Reading a nanobody interface on a RelE/ParE family toxin

The surface this nanobody covers combines one face of a helix with neighboring strands and loops, mixing acidic and polar side chains with greasy and aromatic ones. It belongs to a type II toxin-antitoxin system toxin of the RelE/ParE family, from an unclassified Roseomonas. All structures and binding outcomes here come from computation, and none has been measured.

Target sequence: MRLVWSAEARQLLSEIRLFIAQDNPSAARATVAAIRATAELLLEYPEAGRAEAELGSRRLPVPRTPYRLHSEVRQDRIVILTVWHGARQWPPASS

Starting nanobody: EVQLVESGGGLVQAGGSLRLSCVASGIIVSTSQIAWYRQPPGNERDWVATIFGGITVYADSVKGRFTVSRDNAKNTLYLQMNSLEPEDTATYYCWDRSAAIWGQGTLVTVSS

Computed backbone of the complex, before any changes:
Amino acid sequence: MRLVWSAEARQLLSEIRLFIAQDNPSAARATVAAIRATAELLLEYPEAGRAEAELGSRRLPVPRTPYRLHSEVRQDRIVILTVWHGARQWPPASS
Amino acid sequence: EVQLVESGGGLVQAGGSLRLSCVASGIIVSTSQIAWYRQPPGNERDWVATIFGGITVYADSVKGRFTVSRDNAKNTLYLQMNSLEPEDTATYYCWDRSAAIWGQGTLVTVSS
């Protein structure tokens, strides 16, 4: 079983790092490390996270960050399709 | 219900420009993670660009030529395509990550 990052996921990971590093380089490194570590859990636990019924993919929150991984399980690989910023989209801040 | 509707496709000469629109309902574009994809005839769907949280990322093949933008008042995402090449010929789709929803697509044909 191999872990594969899509082109979108690789580019997003790079840009997330740069975005955070503008204000806090240490937090940027910690966030990237958490995202990578969470993706690696899928090698041991391919069914982790919540199934996306319509697409046959899964989403898995990255602990202690606002990010989630969107992934697919294939016969010989797990594909990280994207890094998703779930907390900003739903639910909206209570008003 | 979430709906995405692409428009603005058409026939354009190589070197030309087009602006595609993705009008959203049921989600708020300004707070969503939305991507543009394209599917060339007879090929798989390829990632083009993604916008989220003030970050915009592009596939290497379109960097410097394509620009993503939003109009929050119209709840619309745009893809400005400049310096078009025949290899950009494809059906273009927008995709909302949180709702896992594709639009219906808009065809772009670039002639040499």

Numbering runs sequentially along each chain, not by an antibody scheme. Edited residues always belong to the binder, and the residues they touch belong to the target. Each mutant is built on and compared with the template, meaning the best design so far.

We begin with aspartate in place of Thr50 and arginine in place of Tyr58, both in CDR2. Thr50 hydrogen-bonds to the target's Glu8, while Tyr58 grazes Gln11. The mutant underperforms badly in silico, with no reliable binding pose. A carboxylate facing Glu8 probably repels it, though the arginine may share the blame.

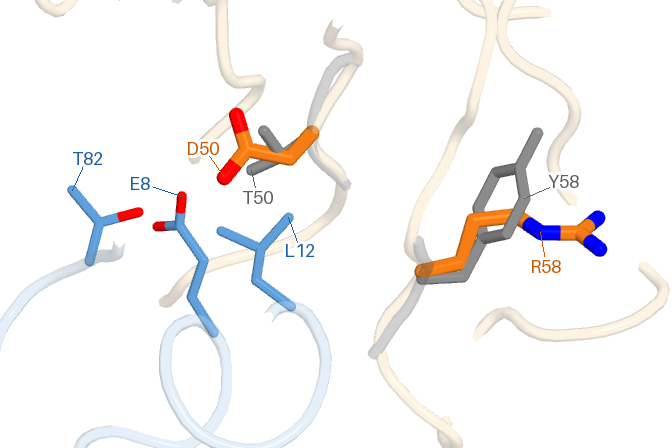
Aspartate at 50 and arginine at 58 appear with target Glu8, Leu12 and Thr82, with old side chains gray, new ones orange and target residues blue. These views use one predicted model apiece and draw its polar contacts as dashes; the text follows the consensus of the predictions, so the two can differ.

The next mutant has proline in place of both Ala35 and Ala100, leucine in place of Phe52, and arginine in place of Tyr58. Ala35 brushes Glu8, Ala100 rests on target Leu55, Phe52 packs against Leu12, Ile16, Tyr67 and His85, and Tyr58 skims Gln11. In silico it underperforms by a wide margin and finds no dependable pose. Prolines could strain the fold, and leucine may fit the phenylalanine's site poorly.

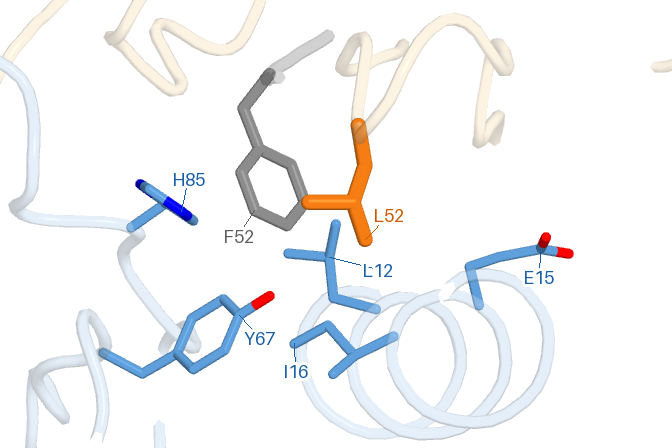
Leucine replaces Phe52 near target Leu12, Ile16, Tyr67 and His85.

Now take glutamate in place of Thr31, proline in place of Gly54, histidine in place of Arg97 and arginine in place of Ala100. Thr31 grazes Arg88, Gly54 has no steady partner, and Ala100 lies on target Leu55. Arg97, in CDR3, forms a salt bridge with Glu8 and packs on His70, Thr82 and Trp84. This mutant outperforms in silico and becomes the template. Pro54 packs on Phe19, His97 hydrogen-bonds to Glu8 and touches Thr82, Glu31 skims Trp90, and Arg100 has no settled contact. Proline may stiffen CDR2 while adding nonpolar contact, but the credit cannot be divided.

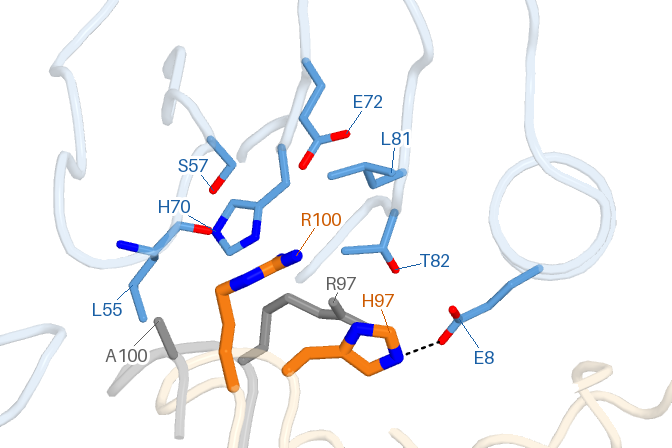
Histidine at 97 and arginine at 100 are drawn with target Glu8, Leu55, His70 and Thr82.

On this template comes lysine in place of Ile55, with histidine in place of Thr56. Ile55 lies against Glu15, Ile16 and Phe19 on the helix, and Thr56 just reaches Glu15. The pair underperforms severely in silico, leaving no credible pose. Despite the nearby glutamate, this patch is largely greasy and probably accommodates a charge poorly.

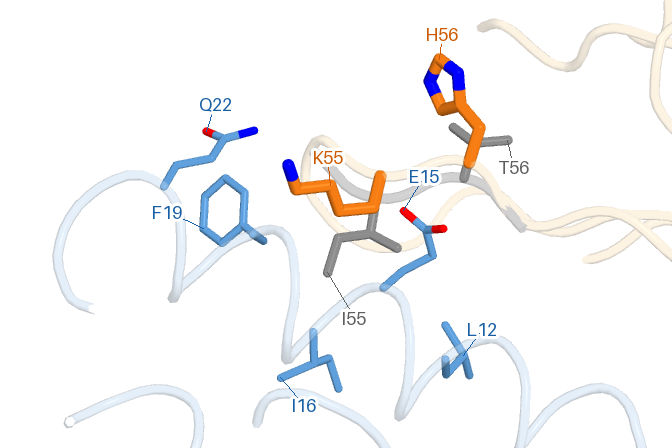
Lysine at 55 and histidine at 56 are shown with target Glu15, Ile16 and Phe19.

Another mutant carries glutamine in place of Phe52, which now packs on Leu12 and His85, and valine in place of Arg100, which lacks a steady partner. It underperforms heavily in silico and cannot be placed with confidence. A polar amide against Leu12 is the likelier culprit, although the valine is not cleared.

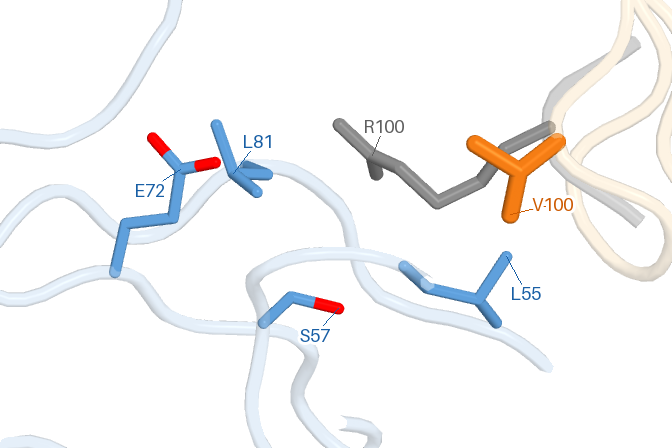
Valine replaces Arg100 near target Leu55, Ser57, Glu72 and Leu81.

Consider tyrosine in place of Gln33, in CDR1, and lysine in place of His97. Both old residues meet Thr82, Gln33 through a hydrogen bond, and His97 also bonds to Glu8. The result underperforms sharply in silico, with no trustworthy pose. Tyrosine may crowd the strand, and flexible lysine may not reproduce histidine's fit.

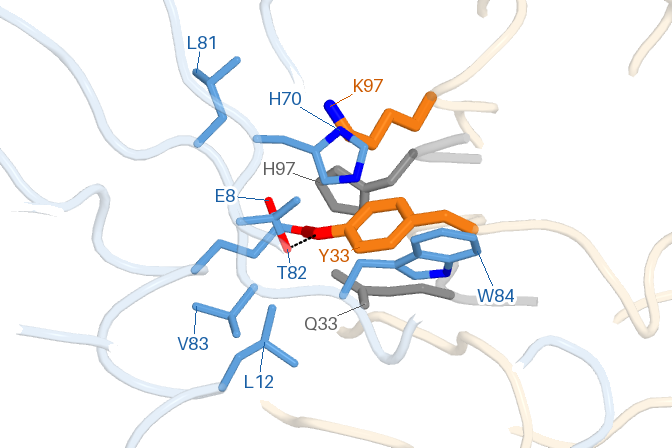
Tyrosine at 33 and lysine at 97 are drawn with target Glu8, His70, Thr82 and Trp84.

Next is leucine in place of Ile55, the partner of Glu15, Ile16 and Phe19, with aspartate in place of Tyr58, at the edge of Gln11. The mutant roughly matches the template in silico and is not kept. Leu55 retains those partners and reaches Trp90, Asp58 still grazes Gln11, and Arg100 gains a hydrogen bond to His70. One similarly sized hydrocarbon seems to serve as well as another.

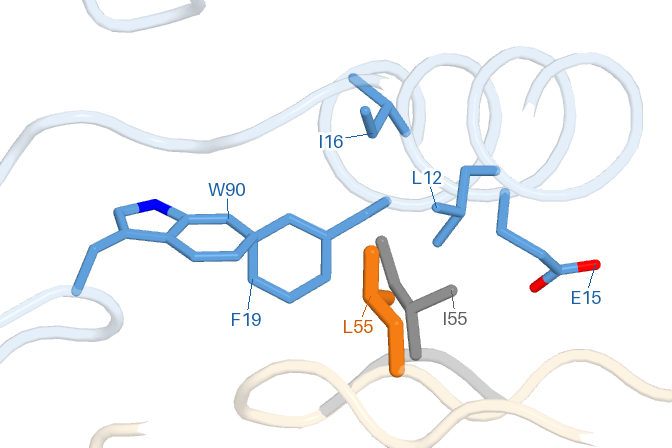
Leucine replaces Ile55 among target Glu15, Ile16, Phe19 and Trp90.

A broader mutant has proline in place of Ile55, asparagine in place of Thr56, glycine in place of Ser98 and lysine in place of Arg100. The first two old residues touch the helix as before; the others have no steady contact. In silico it draws about level, so the template stays. Pro55 holds Glu15 and Phe19 but loses Ile16, which Phe52 picks up. Lys100 packs on target Glu52 and hydrogen-bonds to target Ser57 and His70, while Asn56 and Gly98 make only glancing contact. Gains and losses may cancel.

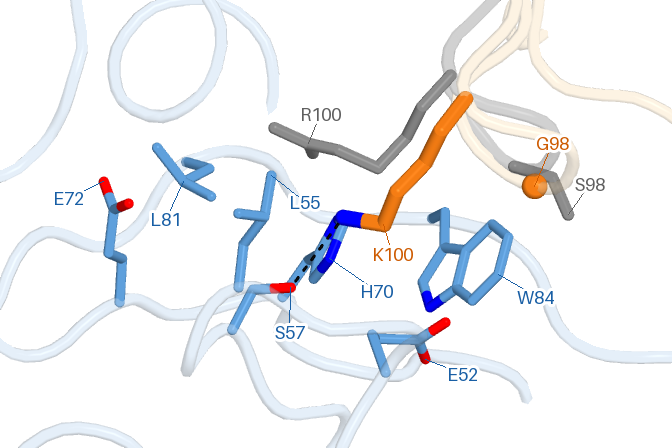
Lysine at 100 and glycine at 98 appear with target Glu52, Ser57, His70 and Trp84.

Then comes tyrosine in place of Val57, which nestles against Gln11, Leu12 and Glu15, with glutamine in place of His97, the partner of Glu8 and Thr82. The combination underperforms greatly in silico, and no convincing pose emerges. A large ring may not fit where valine meets the helix, though losing histidine could also matter.

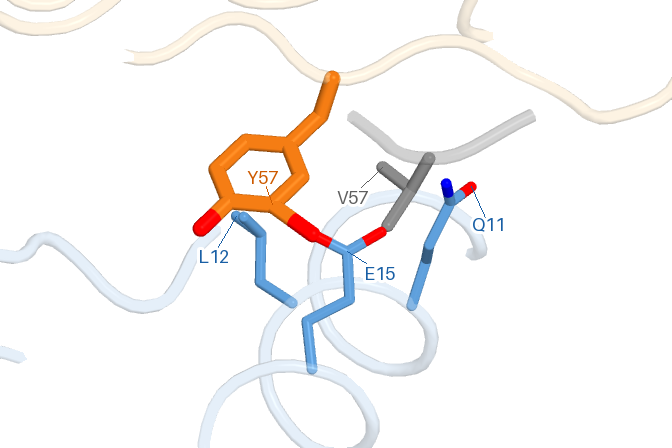
Tyrosine replaces Val57 beside target Gln11, Leu12 and Glu15.

Methionine in place of Gln33 and valine in place of Thr50 alter the residues that hydrogen-bond to Thr82 and Glu8, respectively. In silico this mutant underperforms drastically, without a reliable pose. Both replacements roughly preserve size but lack the polar group, which suggests that at least one of those bonds matters.

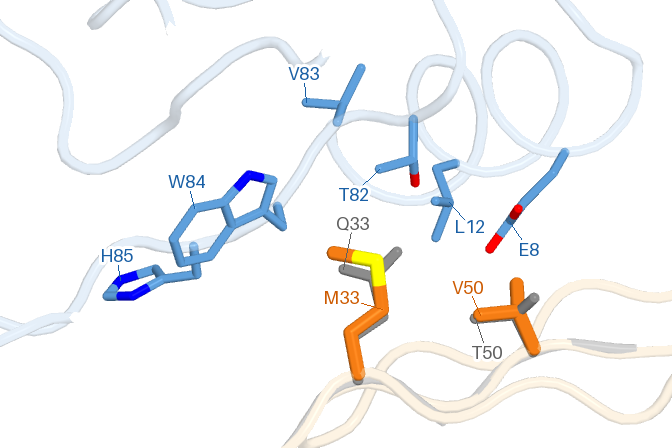
Methionine at 33 and valine at 50 are shown with target Glu8, Thr82 and Trp84.

The following mutant combines alanine in place of Pro54, valine in place of Ile55, arginine in place of Ser98 and serine in place of Ala99. Pro54 and Ile55 share Phe19, with Ile55 also on Glu15 and Ile16; the other two have no steady partners. It underperforms in silico. Ala54 only brushes Phe19, Val55 keeps just Glu15, and Ser99 remains free. Arg98 packs on Trp84, apparently too little to offset the thinner cover on the helix.

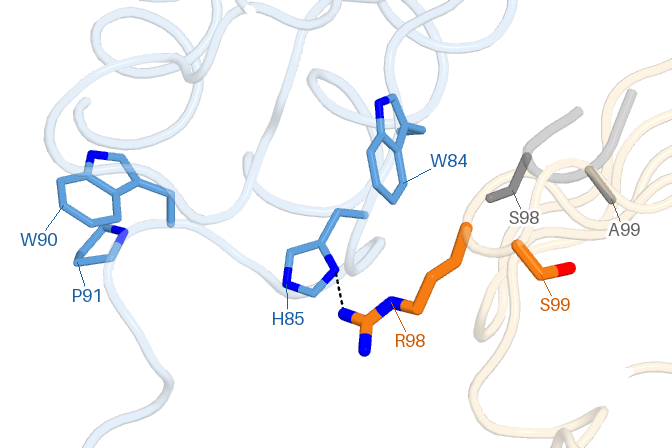
Arginine at 98 and serine at 99 are drawn with target Trp84, His85, Trp90 and Pro91.

Now try tyrosine in place of His97, which meets Glu8 and Thr82, and alanine in place of the unpartnered Arg100. The template holds, as the mutant underperforms in silico. Tyr97 keeps both partners, packs on Trp84 and adds a backbone hydrogen bond with Arg59, while Ala100 grazes target Glu52 and Arg59. These contacts do not explain the decline.

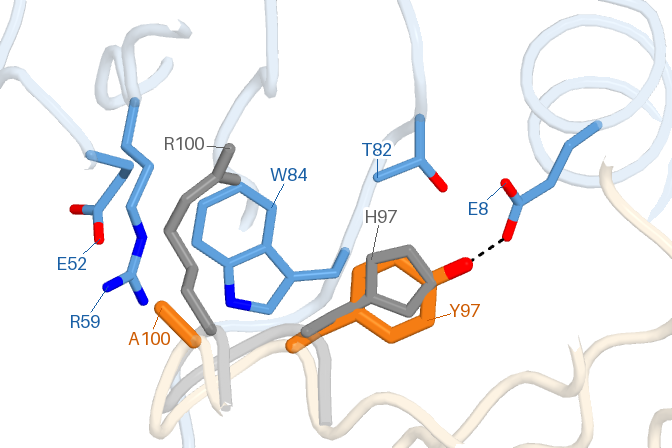
Tyrosine at 97 and alanine at 100 appear with target Glu8, Glu52, Arg59 and Trp84.

Threonine in place of Ile28, which makes no steady contact, is paired with methionine in place of Phe52, which rests on Leu12 and His85. The mutant outperforms in silico, and both edits carry forward. Met52 packs on Ile16, Trp84, His85 and Trp90, while Thr28 stays clear of the target. The flexible, unbranched methionine probably molds to this hollow better than a rigid ring, though an indirect effect of Thr28 remains possible.

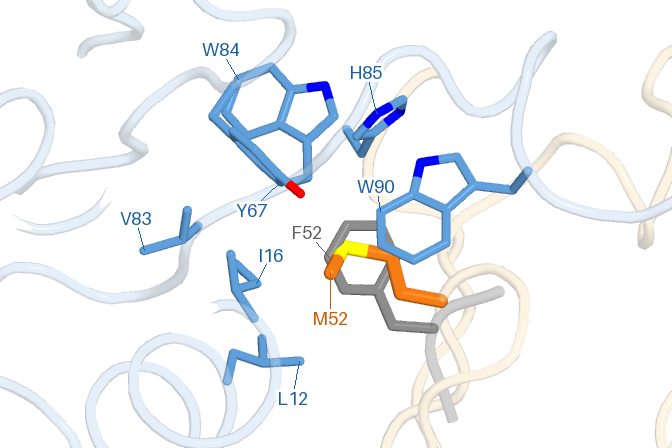
Methionine replaces Phe52 among target Leu12, Ile16, Trp84, His85 and Trp90.

The new template receives phenylalanine in place of Pro54 and threonine in place of Arg100. Here Pro54 packs on Phe19 and Trp90, and Arg100 makes a salt bridge with target Glu52 and a hydrogen bond to His70, close to the like-charged Arg59. This version underperforms in silico. Phe54 shifts to Pro91, and Thr100 merely skims target Glu54 and Leu55. Losing either the proline's packing or the arginine's polar bonds could be responsible.

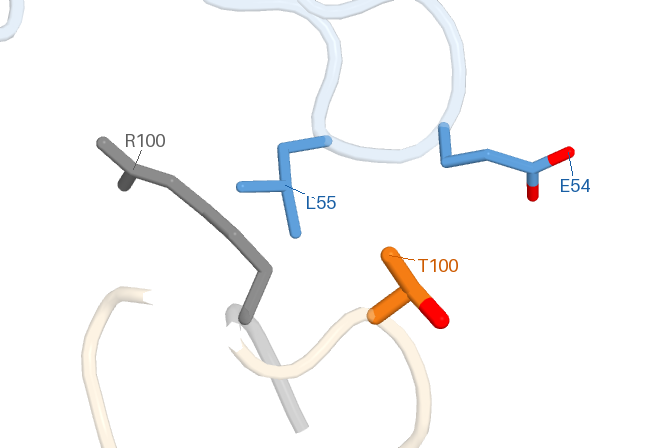
Threonine replaces Arg100 near target Glu54 and Leu55.

Next come serine in place of Gln33, leucine in place of Met52, alanine in place of Ile55 and threonine in place of Val57. Gln33 bonds to Thr82 and the Val83 backbone, while the other three cover the helix from Gln11 to Phe19, along with Trp84, His85 and Trp90. The mutant underperforms steeply in silico and has no dependable pose. Shorter or more polar side chains probably weaken several contacts at once.

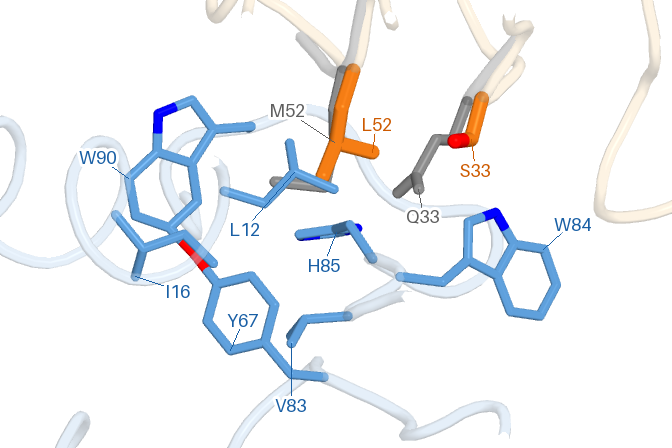
Leucine at 52 and serine at 33 are shown with target Leu12, Ile16, Val83 and Trp84.

Another pairing is leucine in place of Ile34, which has no steady partner, and leucine in place of Ser98, which brushes Arg59 and Trp84. In silico it outperforms the template and takes over that role. Leu98 packs on Trp84, while Leu34 remains out of contact. Covering the indole with hydrocarbon plausibly outweighs the loss of Tyr58's backbone bond with Gln11 and Arg100's packing on target Glu52, though Leu34 may help internally.

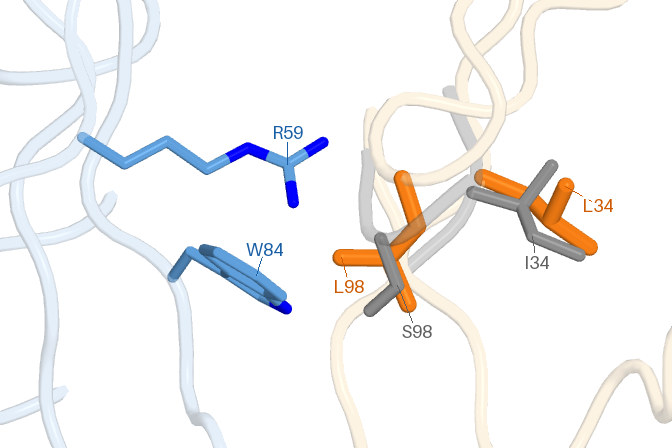
Leucines at 98 and 34 are drawn with target Arg59 and Trp84.

From there, take serine in place of Pro54, now against Phe19, Trp90 and Pro91, and aspartate in place of Leu98, against Trp84. The mutant underperforms by a long way in silico. Ser54 only grazes Phe19 and Pro91, and Asp98 skims Arg59, Arg68 and Trp84. Despite some new contacts elsewhere, Gln33 loses its Thr82 bond and Met52 leaves Trp84 and His85. Small polar groups seem poor partners for these aromatic surfaces.

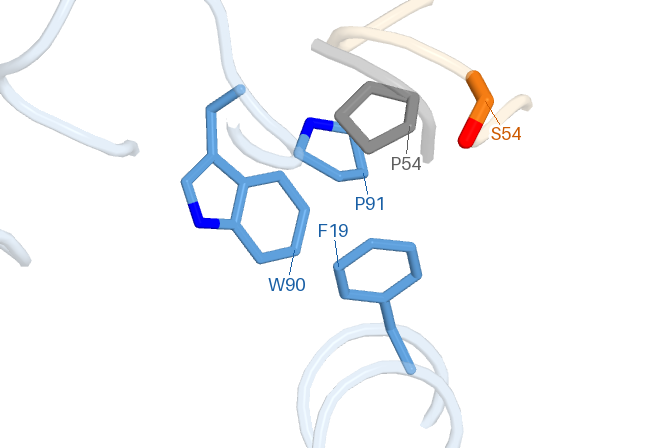
Serine replaces Pro54 beside target Phe19, Trp90 and Pro91.

Lysine in place of both Thr50 and Met52 changes a hydrogen-bond partner of Glu8 and the residue lying among Leu12, Ile16, Trp84, His85 and Trp90. It underperforms profoundly in silico, yielding no credible pose. Lys50 might complement Glu8 in charge, but it is much longer than threonine, and Lys52 would probably bury a charge in greasy surroundings.

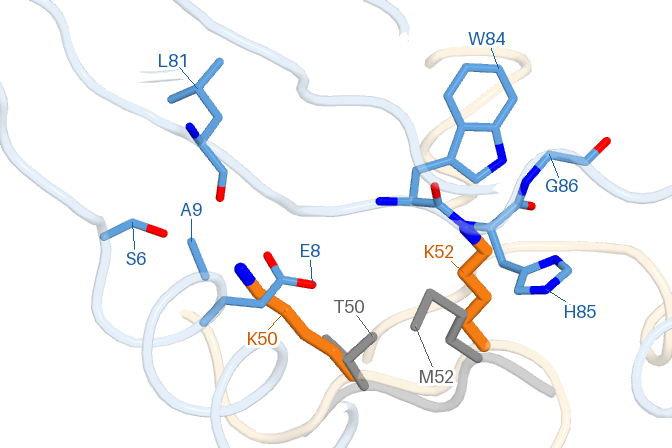
Lysines at 52 and 50 appear with target Glu8, Trp84 and His85.

The best design overall is the template that gained the two leucines, carrying Thr28, Glu31, Leu34, Met52, Pro54, His97, Leu98 and Arg100. It far outperforms the start in silico, although its predicted interface is only moderately confident.

Final nanobody: EVQLVESGGGLVQAGGSLRLSCVASGITVSESQLAWYRQPPGNERDWVATIMGPITVYADSVKGRFTVSRDNAKNTLYLQMNSLEPEDTATYYCWDHLARIWGQGTLVTVSS

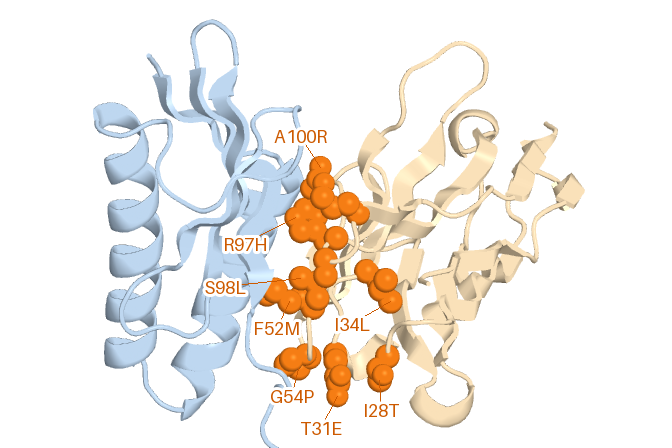
The whole final complex shows the target in pale blue and the binder in pale orange, with side chains that differ from the start as orange spheres.

The predictions favor a nonpolar CDR2 spread across the target's helix and nearby tryptophans: flexible methionine at binder position 52, proline at 54, isoleucine or leucine at 55, and compact valine at 57. Framework Trp47 covers Ala7, Glu8 and Gln11, and leucine at 98 suits Trp84. They also favor keeping the polar anchors, with Thr50 bonded to target Glu8, Gln33 to Thr82, and His97 against Thr82 and, in the final model, bonded to His70. Position 100 accepts arginine or lysine, though its contacts vary.

The predictions disfavor polar or charged groups at binder positions 52 and 54, lysine at 55, aspartate at 50 or 98, large rings at 33 or 57, and stripping the hydrogen-bonding groups from 33 and 50. Because every mutant combines edits, these preferences are inferences about individual positions.